Substitutions in a minibinder against GDP-mannose pyrophosphatase

The target is GDP-mannose pyrophosphatase from Gammaproteobacteria.

Target sequence: MALADIRVELHDGARLRRGAADLSAGDAVKELPPSKLGPWPELESEHVADCRIFSVERSLARSPFDDRPYTFHRIVSVDWVQILPITADGEAVLVRQYRHGARRVTLEMPGGLMDTGEDPAAAALRECLEETGYRGRTAHPLGVVSPNPALFTNRLFTFYATGVERVQDVQNVGTEVTEVVLVPVADLEELLLAGEIDHALVASAMWRYLKRHGPR

Starting binder sequence: SLEDEFDELFNEIYKKSDEGMKEVLKALKNGELTEEEAQRQIEQIKDEMMDQLLELEAQMEAALAAQ

Folding the sequences together gives this model.
Amino acid sequence: MALADIRVELHDGARLRRGAADLSAGDAVKELPPSKLGPWPELESEHVADCRIFSVERSLARSPFDDRPYTFHRIVSVDWVQILPITADGEAVLVRQYRHGARRVTLEMPGGLMDTGEDPAAAALRECLEETGYRGRTAHPLGVVSPNPALFTNRLFTFYATGVERVQDVQNVGTEVTEVVLVPVADLEELLLAGEIDHALVASAMWRYLKRHGPR
Amino acid sequence: SLEDEFDELFNEIYKKSDEGMKEVLKALKNGELTEEEAQRQIEQIKDEMMDQLLELEAQMEAALAAQ
């Protein structure tokens, strides 16, 4: 049996590539073989904590390997949004915030929680306006990711907007305080590589943007 | 302009998604859906919206490149 012939995820750092013609114009998405893993049967779940902007569930799930119950916890939140706002002059409109989890100031994209019934693009443009004072007209998609699928139940919807303009002062409320920082888009790759932008979800979105739209 | 035309198309997708989510919330309030059913439908609306947006983005990029 030739385990070395498995093409998906195993120890082959140099992936087998189809010829360049297979990936020509139209960028065909490579299809992976279906997973052999499945969901574990959940035997029960219960609400454990209510923490203002999220809650915690505990679930009991039966392992398919040894048929025993194991306890897992999930952080339950509404969906999130984030947006990379870009001015006509090619500057990213970023924010600094003190983050109580990391206990430090971070450099991030504007973003936040979705309101009930709010579509993700509207939420992203609203958060951008509230946190930076910049208005965008149209949110363009970058994608959807999980904040951390080992723990979080929600999704993060990610956008960019070009031609954003400052139309008001920042609307900081209660415990939310942001400091606006304008960063030329041409400098973002350097900041990412240097680790100055180290929020994983922000970095993921910025790398997607740069790969699709950034300088080459 | 071409960008203005695409902006209208993006906004139409957002409008349809917003209307769909409002209808689901109305059905939940009226007892026509359970909370689980409503959440599943809202998640489906968001998935469909993102698929349509990503497809439209690709069309826009191709159209702008052809100018």

Every structure and every effect on binding described here comes from computation, and none has been measured.

1. E57Y weakens the modelled interaction. In the parent sequence, Glu57 sits in the binder's second helix, where it hydrogen bonds to the target's His140 and Tyr160 and lies against both of them and Pro141. The tyrosine variant cannot be placed reliably on the target, so its contacts are unknown. A bulky ring is probably a poor stand-in for a carboxylate that can accept hydrogen bonds from neighbouring side chains. Glu57 stays.

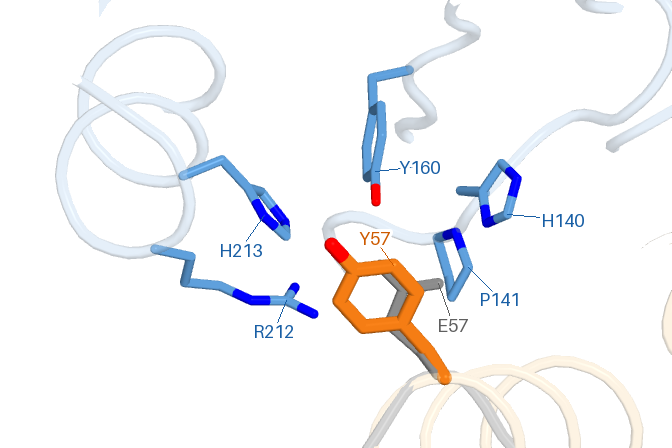
E57Y laid onto the parent's pose near target His140, Pro141 and Tyr160, with the old side chain in gray, the new one in orange and target residues in blue. Dashes in these pictures mark polar contacts in a single prediction; some don't hold up in repeat predictions, and the text doesn't count them.

2. E57F, at the same binder position, is predicted to be strongly deleterious. Again no dependable binding arrangement emerges. Phenylalanine has about the bulk of tyrosine but no polar group, so it cannot replace the glutamate's hydrogen bonds to target His140 and Tyr160. The site appears to need a polar partner, even though it is lined with rings. The parent sequence is unchanged.

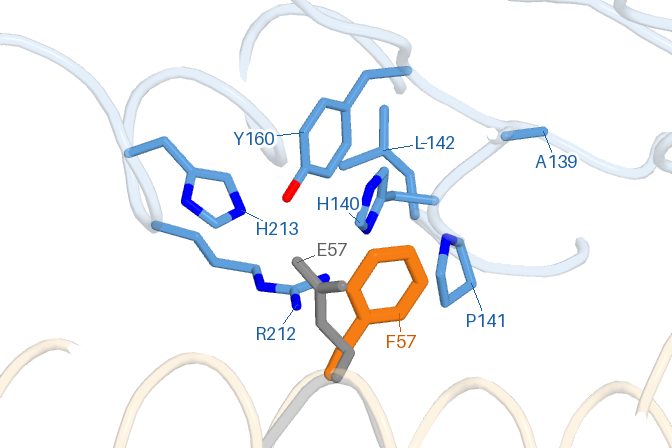
E57F laid onto the parent's pose, with target His140, Pro141, Leu142 and Tyr160 around it.

3. Y14L scores far below the parent sequence. Tyr14, in the binder's first helix, rests against target Ala121 and Ala139 and hydrogen bonds to the backbone of Ala139. With leucine there, the position of the binder on the target becomes uncertain. The substitution removes both the flat ring and its hydroxyl, and this variant alone cannot say which loss matters more. Tyr14 is retained.

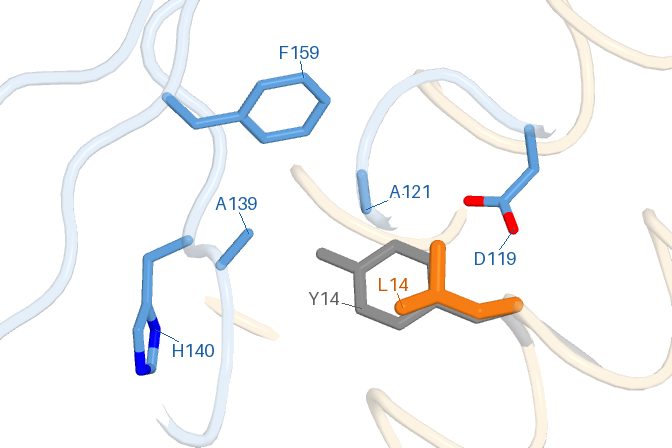
Y14L laid onto the parent's pose beside target Asp119, Ala121 and Ala139.

4. D7E, K22G and K46R together are predicted to be neutral. In the binder's first helix, Glu7 keeps the hydrogen bond that Asp7 makes to target Thr138 and adds a salt bridge to target Arg137. Binder position 22 has no lasting contact with the target as either lysine or glycine. In the second helix, Arg46 preserves the lysine's salt bridge to target Asp79 and its contacts with Met114, Pro120 and Phe157, and adds hydrogen bonds to the target backbone at Asp115 and Glu118. Binder Tyr14 also picks up target Thr138, and binder Met21 picks up target Gly117. These extra contacts bring no net gain. Glycine may offset them by making the helix less stable, but the individual effects cannot be separated. None of the three is carried forward.

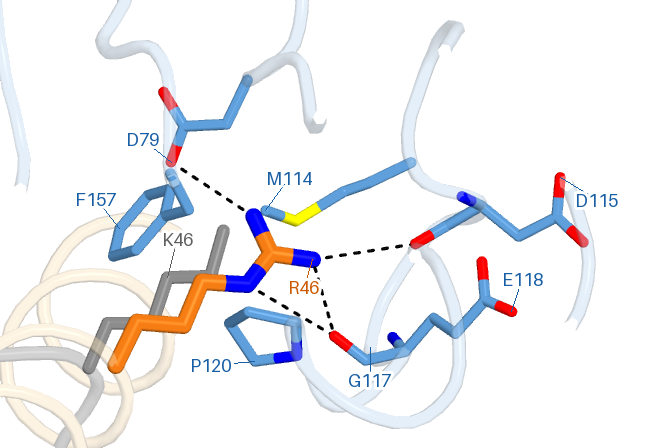
K46R among target Asp79, Met114, Asp115, Glu118, Pro120 and Phe157.

5. F10Q is predicted to destabilize the complex severely. Phe10, in the binder's first helix, lays its ring against target Thr138 and His140, and the glutamine variant yields no trustworthy model of the complex. A flexible, polar side chain probably cannot supply the broad nonpolar face that covers this part of the target. The parent keeps Phe10.

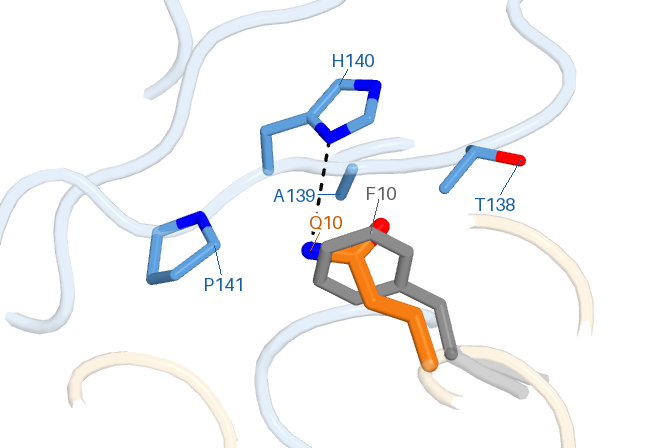
F10Q next to target Thr138, Ala139, His140 and Pro141.

6. With N11Q, the modelled interaction gets stronger. Asn11, in the binder's first helix, only grazes target Arg137 and Thr138, whereas Gln11 hydrogen bonds to the backbone of Arg137. The amide chemistry is the same, so the extra methylene seems to provide the reach needed for that bond. Elsewhere, binder Met21 gains contact with target Gly117, and binder Met49 with target Asp119. This variant becomes the parent sequence.

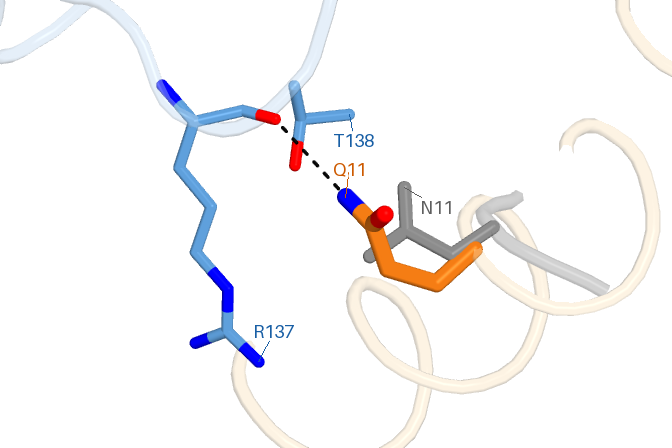
N11Q beside target Arg137 and Thr138.

7. D18Q is predicted to be beneficial. Asp18, further along the binder's first helix, holds a negative charge close to that of target Asp119. Gln18 has no charge and forms hydrogen bonds to the target backbone at Gly117 and Asp119. The gain plausibly comes both from relieving repulsion and from giving this acidic loop an amide that can pair with its backbone. D18Q joins N11Q in the parent sequence.

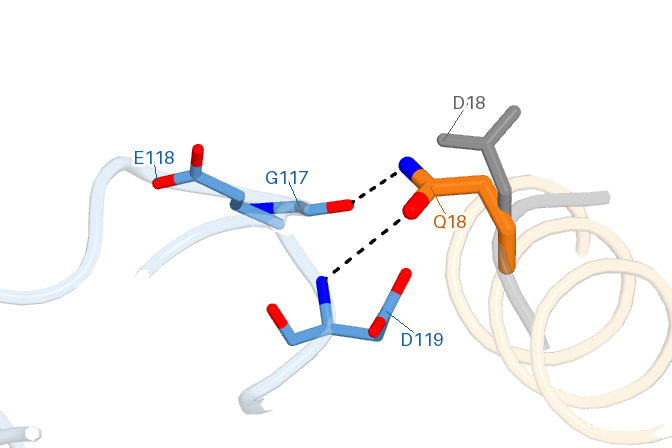
D18Q at the target loop formed by Gly117, Glu118 and Asp119.

8. Y14H is predicted to be harmless, though it brings no benefit. Binder His14 still lies against target Ala121, but lacks the tyrosine's contact with Thr138 and its hydrogen bond to the Ala139 backbone. Meanwhile binder Gln18 gains a contact with target Asp119, and binder Met49 loses one. Since histidine is tolerated without the Ala139 bond and leucine is not, a flat aromatic ring may matter more here than that particular bond. Tyr14 remains in the parent.

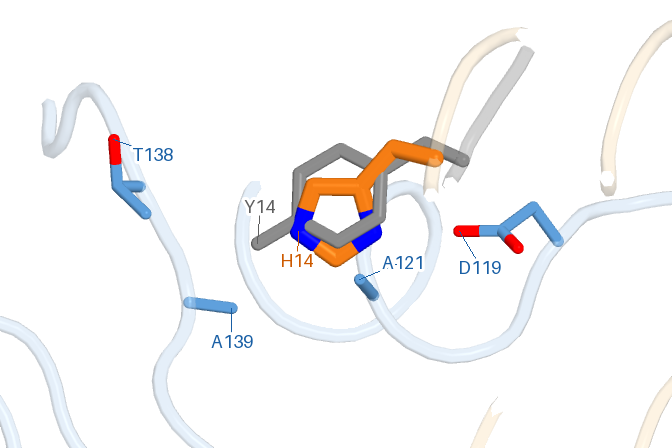
Y14H near target Asp119, Ala121, Thr138 and Ala139.

9. L25I leaves the modelled interaction essentially unchanged. Leu25, late in the binder's first helix, rests on target Thr116, while Ile25 only brushes Thr116 and Gly117. Loosening this contact has no evident cost, which suggests that it is peripheral and accepts either aliphatic shape. The substitution is not adopted.

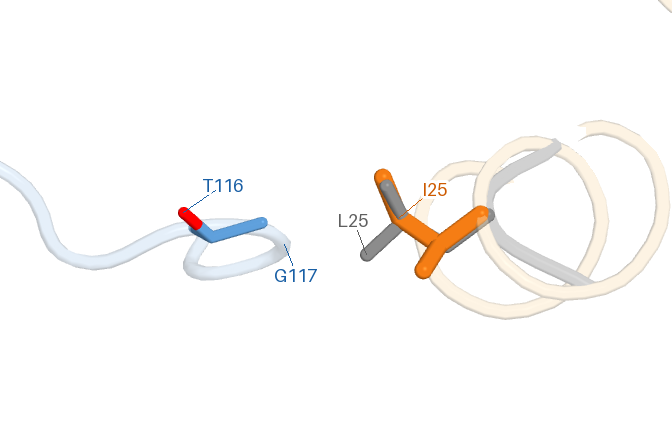
L25I near target Thr116 and Gly117, with the parent binder laid onto the variant's pose.

10. E57S is predicted to be very harmful. The variant has no well-defined placement on the target, in contrast to the parent, where Glu57 engages target His140, Pro141 and Tyr160. Serine is polar and small, so excess bulk cannot be the whole explanation for the losses at this position. It is probably too short to reach the glutamate's hydrogen-bond partners, and it lacks the charge. Glu57 is kept.

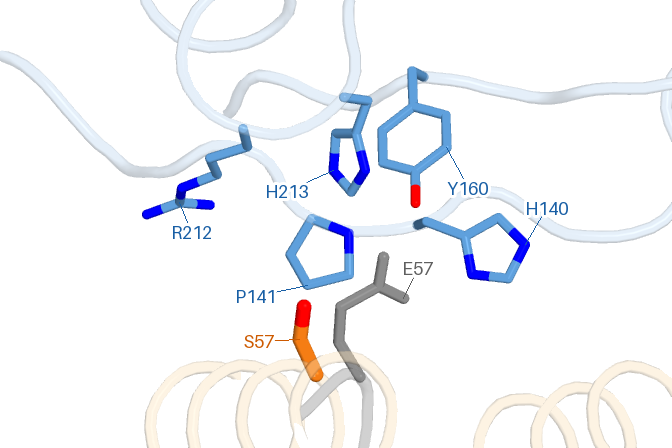
E57S facing target His140, Pro141 and Tyr160.

11. L54F scores above the parent sequence. Leu54, in the binder's second helix, contacts only target Pro141. Phe54 keeps that contact and extends along the target strand to Leu142 and Gly143. Glycine has no side chain, so the strand likely offers an open surface that a broad ring covers better than leucine does. The parent sequence now carries N11Q, D18Q and L54F.

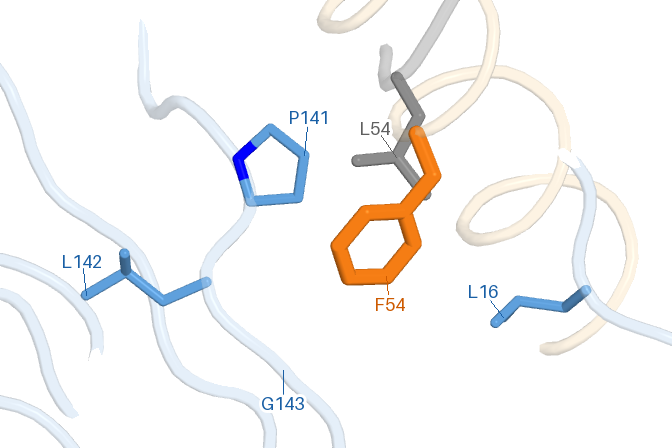
L54F alongside target Pro141, Leu142 and Gly143, with target Leu16 also drawn.

12. M21K makes the modelled interaction much weaker. Met21, in the binder's first helix, lies against target Asp119, whereas Lys21 merely skims the loop from Gly117 to Pro120. A positive charge might seem suited to this acidic stretch, but no salt bridge forms. Binder Gln18 also loses its hydrogen bonds to the backbone of target Gly117 and Asp119, and binder Lys46 loses contact with target Met114. The lysine thus appears to disturb its neighbours' fit while adding little of its own. It is not carried forward.

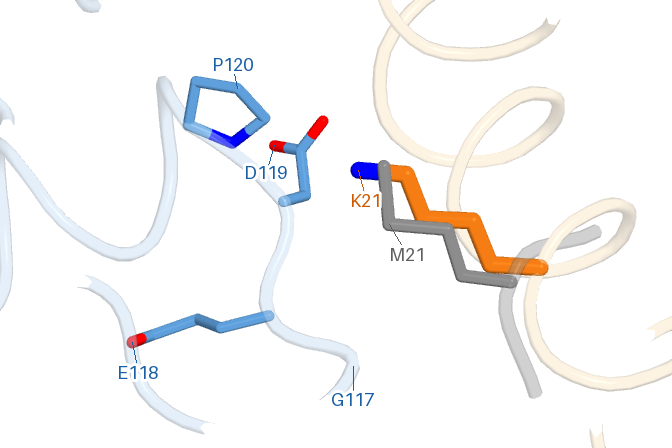
M21K beside target Gly117, Glu118, Asp119 and Pro120.

13. M21Q, E43Q and L53A in combination are predicted to stabilize the complex. Binder Gln21 contacts target Gly117, where the methionine lay against Asp119. In the binder's second helix, Glu43 forms a salt bridge with target Arg155 but also sits near the like charge of target Asp79. Gln43 gives up both the attraction and the repulsion, and makes only a glancing contact with Arg155. Binder Ala53 still touches target Pro141, as the larger leucine did.

The binder also shifts on the target. Its Asp4 gains a salt bridge to target Arg137, its Asp7 comes to rest against the same arginine, and its Tyr14 meets target Asp119, while its Met49 loses contact with target Asp119 and Ala121. The benefit may lie in this reseating, and it cannot be assigned to any one substitution. All three enter the parent sequence.

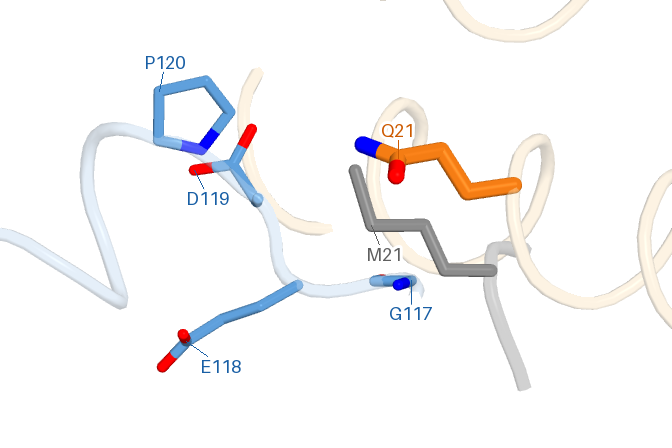
M21Q beside target Gly117, Glu118, Asp119 and Pro120.

14. Q44E scores about level with the parent sequence. Position 44, in the binder's second helix, has no persistent contact with the target as glutamine or as glutamate. The added negative charge finds no steady partner, which is consistent with the neutral result. Gln44 stays.

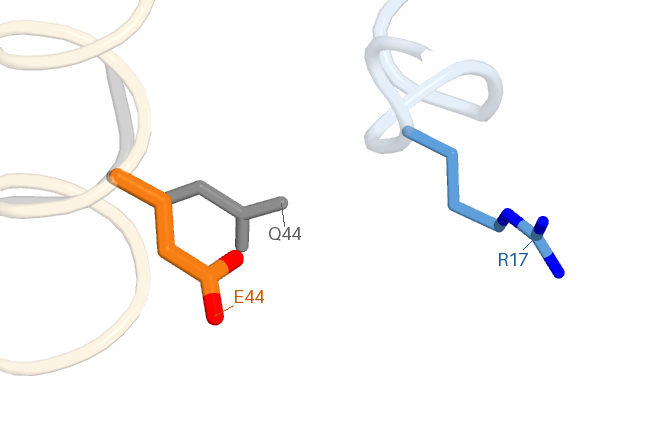
Q44E with target Arg17 drawn nearby.

15. F6L, Q21V and Q59E together are predicted to be highly deleterious. In the binder's first helix, Phe6 contacts target Leu3 and Ile6, while the smaller Leu6 reaches only Leu3. Binder Val21 touches target Gly117, as the glutamine does. In the second helix, Gln59 lightly brushes target Arg7 and Val8, whereas Glu59 lies against target Ile6. The binder also loses the contacts of its Asp7 with target Arg137 and its Tyr14 with target Asp119, along with the hydrogen bond from its Ser17 to Asp119. Reduced nonpolar coverage, a valine less suited to a helix and a charge beside a hydrophobic residue could each contribute, but this variant does not distinguish them. The parent sequence stands.

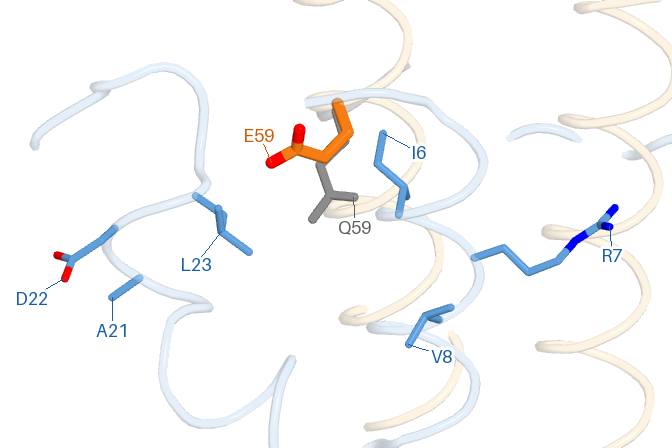
Q59E near target Ile6, Arg7 and Val8.

16. The combination of E48Y, E55N and E57K, all in the binder's second helix, is predicted to be harmful. Glu48 rests against target Leu16, while Tyr48 finds no stable contact. Asn55 removes the like-charge pairing of Glu55 with target Asp22 but makes no regular contact itself. Lys57 still lies against target Pro141 and Tyr160 and hydrogen bonds to the Pro141 backbone. However, it loses the glutamate's hydrogen bonds to target His140 and Tyr160 and puts a positive charge near target Arg212. Given the other results at position 57, the lysine is a plausible cause, although it is not tested alone. None of these substitutions is kept.

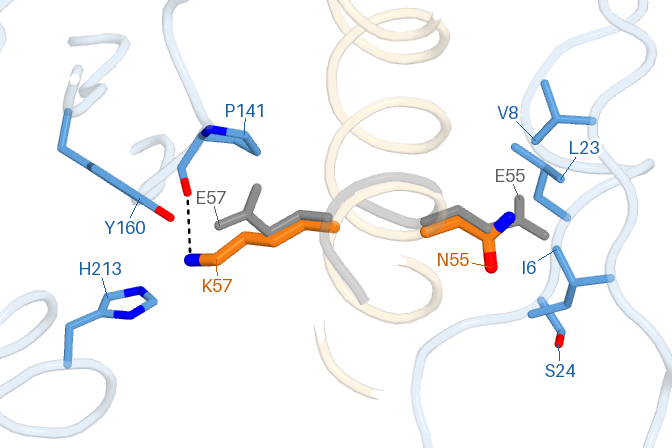
E57K and E55N, with target Ile6, Val8, Pro141, Tyr160 and His213 among the residues drawn.

17. K29E is predicted to be neutral. Neither lysine nor glutamate at this position in the binder's first helix makes sustained contact with the target, so the charge reversal probably lies too far from the interface to matter. The parent keeps Lys29.

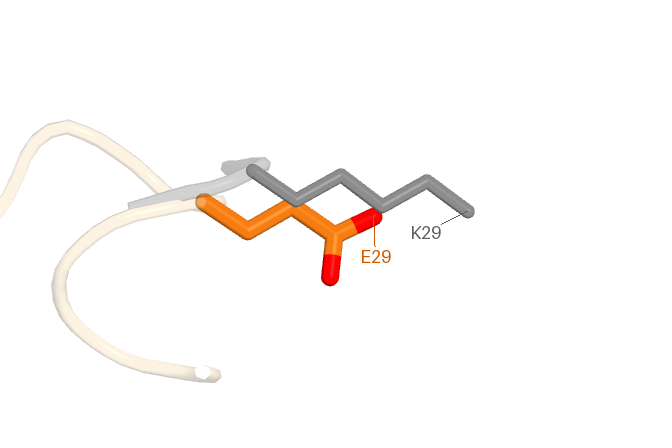
K29E, with no target residue close enough to be drawn.

The best design overall is variant 13, which carries N11Q, D18Q, M21Q, E43Q, L53A and L54F. It scores far above the starting binder, and its interface is predicted with confidence.

Final binder sequence: SLEDEFDELFQEIYKKSQEGQKEVLKALKNGELTEEEAQRQIQQIKDEMMDQAFELEAQMEAALAAQ

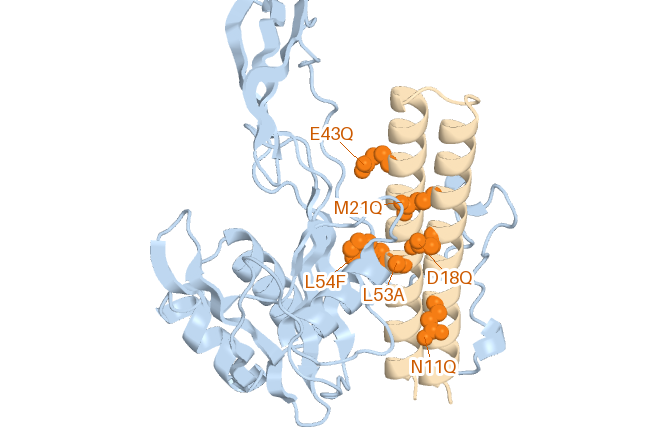
The whole final complex, with the target in pale blue, the binder in pale orange and the side chains that differ from the start as orange spheres.

The predictions favor a binder that engages the target's Thr138 to Gly143 stretch with both helices. The clearest requirements are at binder positions 57, 10 and 14. Position 57 prefers glutamate, which has the length and polarity to hydrogen bond to target His140 and Tyr160. Position 10 prefers phenylalanine over target Thr138 and His140, and position 14 a flat ring, tyrosine or histidine, against target Ala121. Phenylalanine at binder position 54 improves on leucine by covering target Pro141 to Gly143.

At the target's loops, the predictions favor neutral amides long enough to reach the backbone: binder Gln11 for target Arg137, and binder Gln18 for target Gly117 and Asp119. Gln21, Gln43 and Ala53 are supported only as a set. The final model also has binder Met50 against target Pro141, Val144, Phe157 and Phe159, and salt bridges from binder Asp4 and Asp7 to target Arg137, binder Lys46 to target Asp79, binder Asp47 to target Arg155 and binder Glu61 to target Arg212. Their individual contributions are untested.

The predictions argue against aromatic residues or serine at binder position 57, and probably lysine there too. They also disfavor glutamine at 10, leucine at 14, lysine at 21 and aspartate at 18, beside the target's Asp119. The substitutions tried at binder positions 25, 29 and 44, at or beyond the edge of the interface, make little difference to predicted binding.